User: A helix glutamate that hydrogen-bonds to my nanobody's backbone marks the modelled site on 6-carboxy-5,6,7,8-tetrahydropterin synthase from Clostridia. How is the interface arranged around it?

Target: MYRLTVKGSFSAAHRLPDHPSPCSRLHGHNWEVAVTVIGEELGPDGMLLDFAVLKQILREVLAKLDHQYLNELPPFGKEFPPTAENLARYIYHEVAARLASYSAVTLQEVRVGESPSAWVVYTP

Starting nanobody: QLQLVESGGGLVQAGGSMRLSCAASGSSGFLYAGWHRQAPGKQRELVAAIGYISTNYDDSVKGRFTISRDNTKNTVYLQMNSLKVEDTAVYYCAREDIFPPPTMYWGQGTQVTVSS

Advisor: All structures and effects here come from computation, not experiment. Numbering runs sequentially along each chain, without an antibody scheme.

That glutamate is target E94, which bonds to the backbone of binder Y52, I53 and S54 in CDR2. CDR1 lies against target F80, R89, H93, A96 and A97, while CDR3 reaches target E79, F80, R89, H93 and Y122. Each design is compared with the incumbent, the best so far.

User: What is your verdict on S to R at position 54, D to Y at 97 and I to L at 98?

Advisor: Very unfavourable; predicted binding falls sharply. Binder S54 hydrogen-bonds to target E94 and R98, and the backbones of binder D97 and I98 bond to target R89. The new design has no reliable pose. Arginine may crowd the serine's space, but the three swaps cannot be separated.

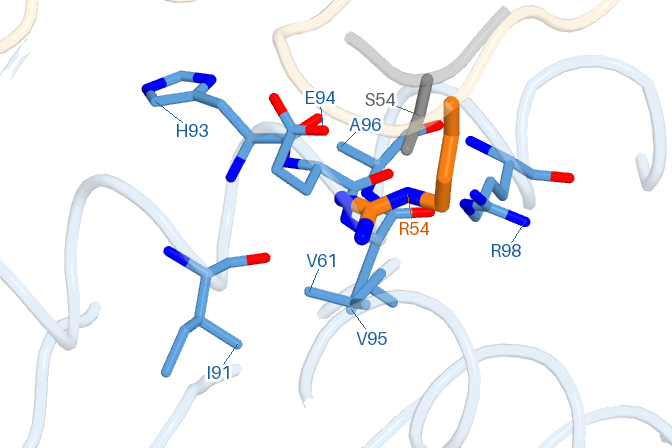
S to R at position 54, overlaid on the incumbent's pose, with the old side chain gray, the new one orange and target residues, including E94 and R98, blue. The close-ups each come from a single predicted structure, whose polar contacts are dashed; the text counts only contacts that most of the models share.

User: Does I to Y at position 98 make a better binder than the incumbent?

Advisor: No, they are predicted to be on par. Both side chains rest against target F80. Tyrosine adds target P75, but the backbone bond to target R89 goes, as does binder P102's contact with target Y122. Gains and losses may cancel, and isoleucine stays.

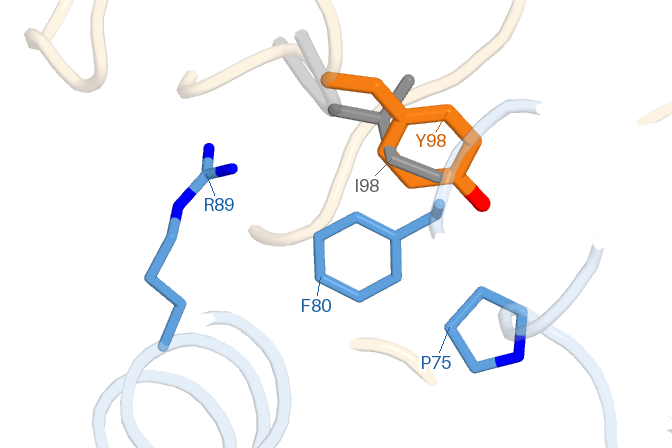
I to Y at position 98, with target P75, F80 and R89.

User: Would you keep or drop Y to M at position 52, F to Y at 99 and P to Y at 100?

Advisor: Drop it; predicted binding suffers. Methionine retains target P75, Y90 and the backbone bond to E94, but loses target P74. Binder position 99 still meets target E79, position 100 still only grazes target R89, and binder I98 gains target P75. An aromatic ring may cover the target's prolines better, though that swap is not isolated.

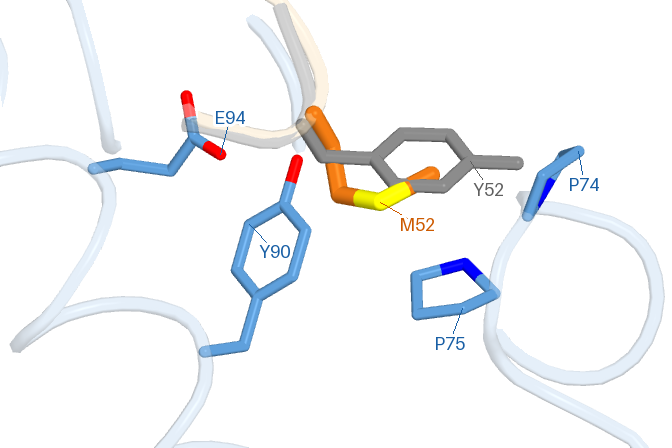
Y to M at position 52, with target P74, P75, Y90 and E94.

User: How do you judge I to P at position 53?

Advisor: Strongly unfavourable; computed binding goes far down. Isoleucine leans on target K64 and hydrogen-bonds through its backbone to target E94. No trustworthy pose emerges with proline, which lacks an amide hydrogen and probably breaks that bond or distorts the loop.

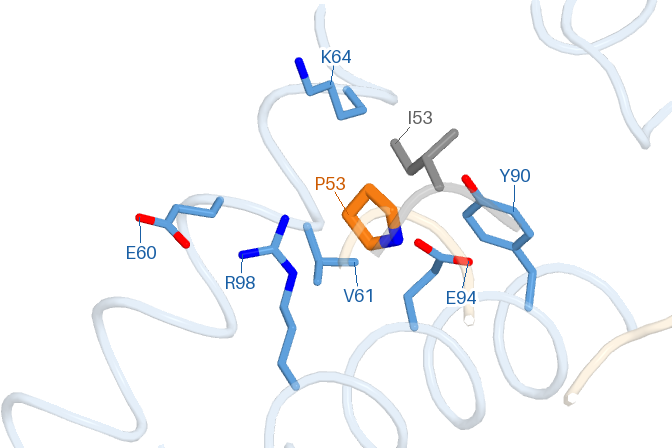
I to P at position 53, overlaid on the incumbent's pose near target K64 and E94.

User: Is the design with F to E at position 99 a better binder?

Advisor: Yes, it is predicted to be better, and becomes the incumbent. Phenylalanine sits against target E79, whereas glutamate makes no lasting contact, and binder I98 meets E79 instead. A negative charge may suit the nearby target R89, but the contacts do not clearly explain the gain.

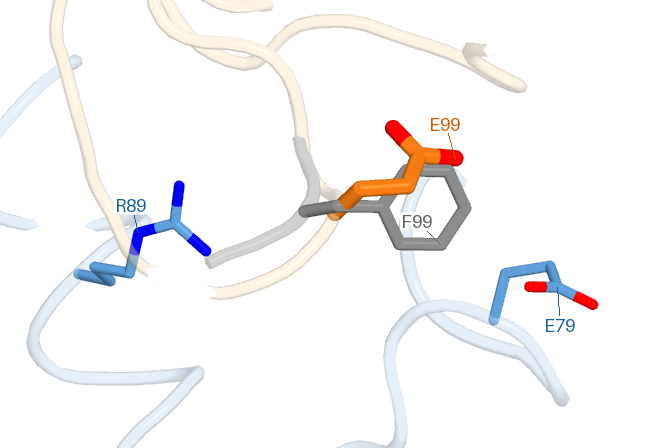
F to E at position 99, with target E79 and R89.

User: Keep or drop Y to W at position 52, P to T at 101 and P to S at 102?

Advisor: Keep it; modelled binding improves, and all three swaps carry forward. Tryptophan preserves tyrosine's contacts with target P74, P75, Y90 and E94, adding a hydrogen bond to the P74 backbone. Binder position 101 has no steady partner before or after, and position 102 eases away from target R89.

Elsewhere, binder S28 bonds to target E79 and the binder E99 backbone to target R89. Binder E96 loses hydrogen bonds to target H93 and Y122, and binder I98 leaves target E79. The indole is a plausible contributor, but so is a CDR3 loosened by removing prolines.

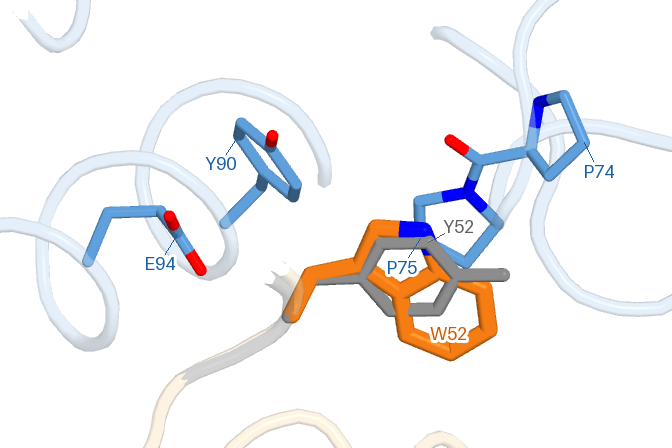
Y to W at position 52, with target P74, P75, Y90 and E94.

User: What verdict does N to G at position 56 get?

Advisor: Favourable; predicted binding rises, making this the incumbent. Asparagine hydrogen-bonds to target S101 and the target R98 backbone. Glycine trades these for a backbone-to-backbone bond with target A97, perhaps because having no side chain lets it approach the helix closely. Binder S102 also gains packing and a hydrogen bond with target Y122, while binder I98 loses its backbone bond to target R89.

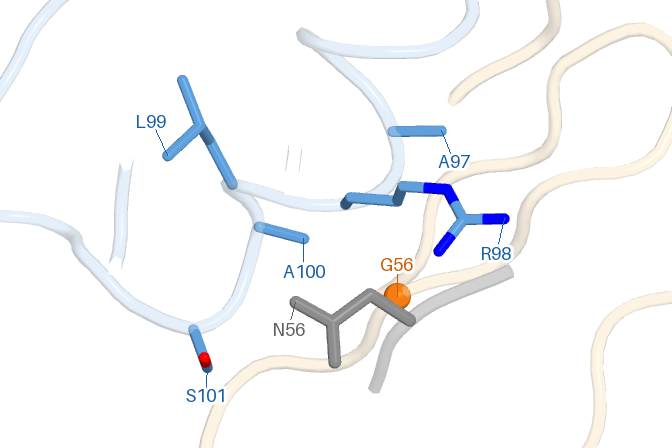
N to G at position 56, with target A97, R98 and S101.

User: Does S to D at position 54, with E to L at 96 and S to M at 102, beat the incumbent?

Advisor: No, it is predicted to be a far poorer binder. The swaps remove side chains that bond to target E94 and R98, R89, and Y122, respectively, and no dependable pose remains. Aspartate might be repelled by target E94, but no single swap can take the blame.

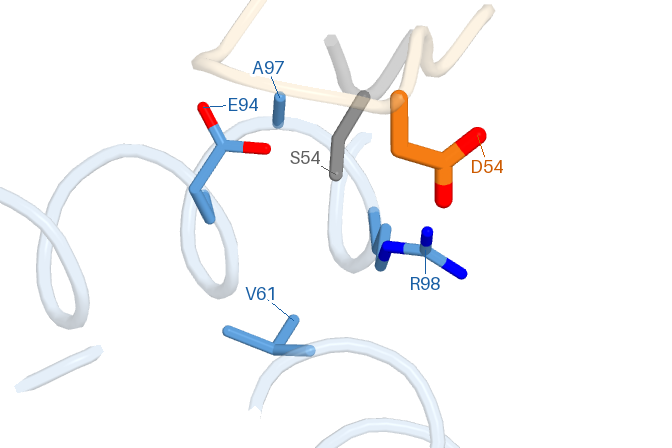
S to D at position 54, overlaid on the incumbent's pose near target E94 and R98.

User: Would you keep Y to L at position 57?

Advisor: Either way; expected binding hardly shifts, so tyrosine stays. Both residues merely brush target A100 and S101, which suggests there is little packing here to lose.

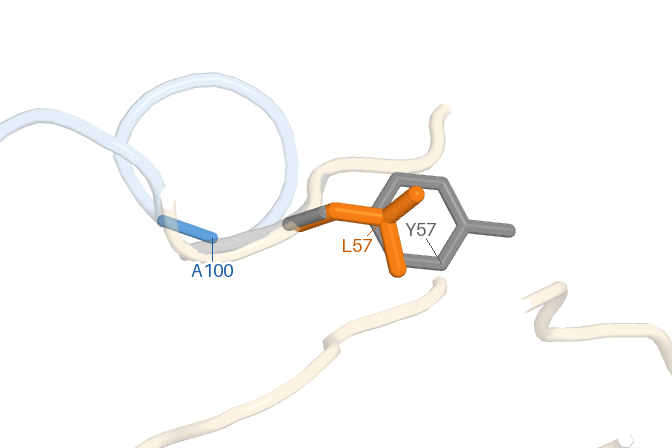
Y to L at position 57, with target A100.

User: What is the verdict on E to R at position 96?

Advisor: Neutral; predicted binding is about flat, and glutamate stays. The salt bridge to target R89 disappears, but arginine remains against target H93, hydrogen-bonds to it and reaches target P124. Binder I98 also regains its backbone bond to target R89. These additions apparently offset the lost charge pair.

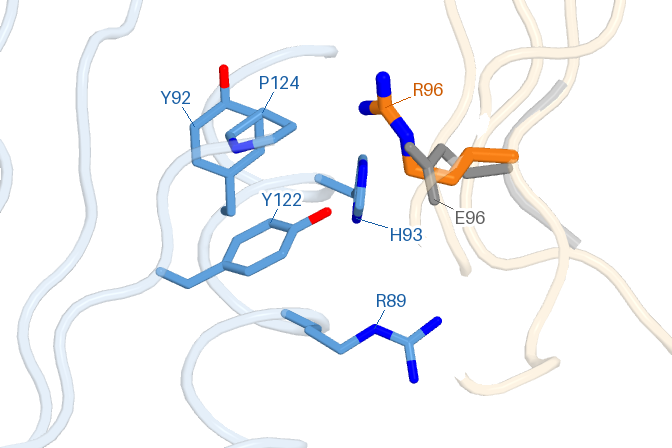
E to R at position 96, with target R89, H93 and P124.

User: Is the binder better with Y to F at position 32, D to I at 58 and S to F at 102?

Advisor: No, the predictions put them level, and the incumbent stands. Binder F32 covers target H93, A96 and A97 as tyrosine does, so the hydroxyl looks dispensable. Position 58 only skims target A100 and S101 in either form. Binder F102 touches target Y122 without serine's hydrogen bond. Target R89 gains contact with binder T101, and its bond to the binder E99 backbone shifts to I98. Opposing effects could be hidden here.

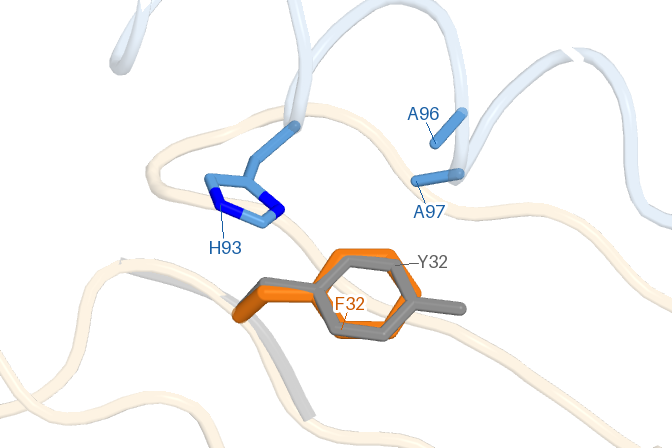
Y to F at position 32, with target H93, A96 and A97.

User: Do I keep or drop S to G at position 54, E to K at 96 and S to R at 102?

Advisor: Drop it; computed binding suffers badly. The incumbent's side-chain bonds to target E94, R98, R89 and Y122 are all at stake, and there is no credible new pose to inspect. Since binder position 96 tolerates arginine, charge reversal alone seems an unlikely cause. Losing the binder S54 hydroxyl is a reasonable but unproven suspect.

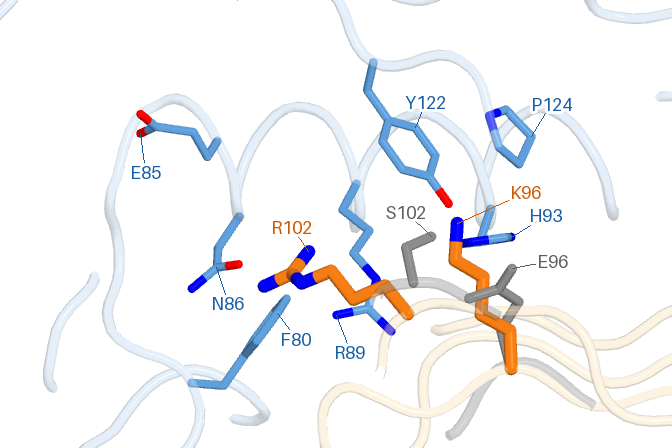
E to K at position 96 and S to R at 102, overlaid on the incumbent's pose near target R89, H93 and Y122.

User: How would you rate Y to Q at position 57?

Advisor: Neutral; modelled binding is essentially flat, and tyrosine remains. Glutamine, like tyrosine, scarcely reaches target A100 and S101. Aromatic, aliphatic and polar residues fare alike, as befits a position on the rim.

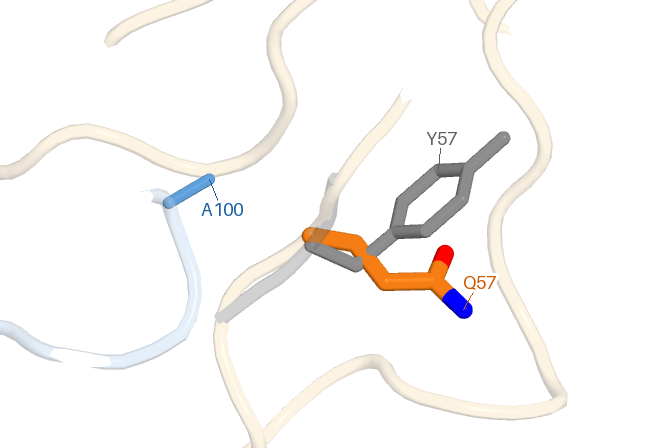
Y to Q at position 57, with target A100.

User: Does T to D at position 55 give a better binder?

Advisor: No, predicted binding is comparable, so threonine stays. Both make only glancing contact with target A97 and R98, and the added charge forms no salt bridge with that arginine.

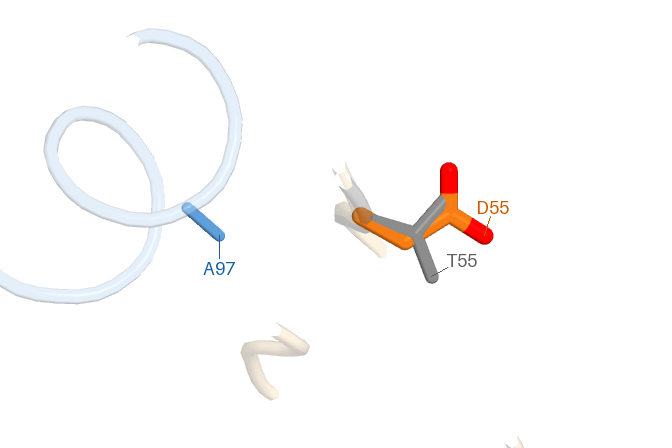
T to D at position 55, with target A97.

User: Would you keep or drop S to P at position 54?

Advisor: Drop it; predicted binding suffers severely. Serine engages target E94 through backbone and side chain, and also bonds to target R98. Proline offers neither an amide hydrogen nor a hydroxyl, and the design cannot be placed with confidence. This lone swap implicates position 54 directly, and a need for a small hydrogen-bond donor would also fit the designs carrying arginine, aspartate and glycine.

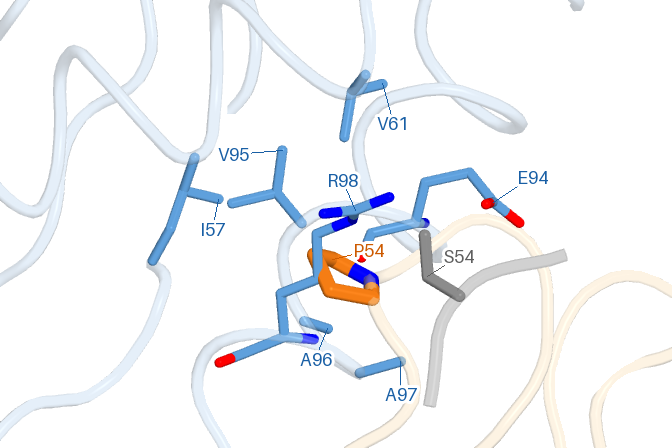
S to P at position 54, overlaid on the incumbent's pose near target E94 and R98.

User: And your verdict on G to L at position 56?

Advisor: Very unfavourable; expected binding drops steeply. Glycine's backbone bonds to that of target A97, while leucine yields no convincing pose. Its bulk probably blocks that close approach, without the compensating hydrogen bonds asparagine offers.

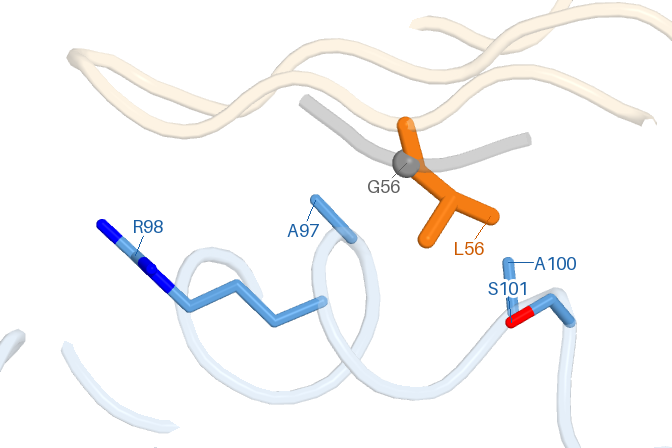
G to L at position 56, overlaid on the incumbent's pose near target A97, R98, A100 and S101.

User: Which design ranks best overall, and what does this target want?

Advisor: The best carries F to E at position 99, Y to W at 52, P to T at 101, P to S at 102 and N to G at 56. It is predicted to bind far better than the start, with a confidently modelled interface.

Its sequence: QLQLVESGGGLVQAGGSMRLSCAASGSSGFLYAGWHRQAPGKQRELVAAIGWISTGYDDSVKGRFTISRDNTKNTVYLQMNSLKVEDTAVYYCAREDIEPTSTMYWGQGTQVTVSS

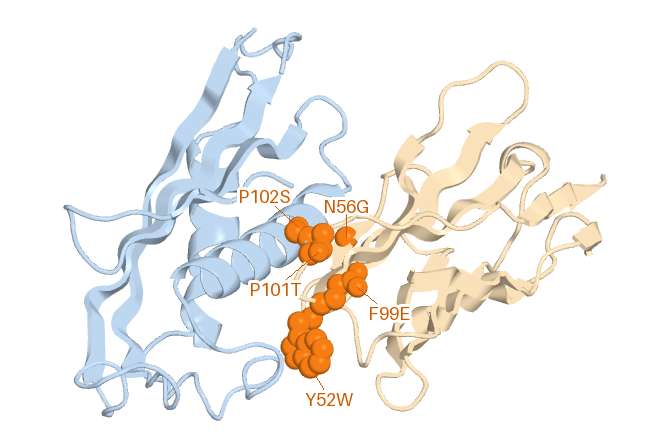
The whole final complex, with the target pale blue, the binder pale orange and side chains that differ from the start as orange spheres.

The predictions favour a CDR2 whose backbone at positions 52 to 54 bonds to target E94. They prefer an aromatic residue at 52, tryptophan in the best design, against target P74, P75 and Y90, isoleucine at 53 against target K64, serine at 54 by target E94 and R98, and glycine at 56 beside target A97.

Around that core, binder L31 and an aromatic ring at 32 cover target H93, and a hydrophobic residue at 98 meets target F80. Glutamate is preferred to phenylalanine at binder position 99, position 96 accepts glutamate or arginine, and rim positions 55, 57 and 58 tolerate the swaps tried. The predictions argue against proline at 53 or 54, replacing the serine at 54, and a bulky hydrophobic side chain at 56.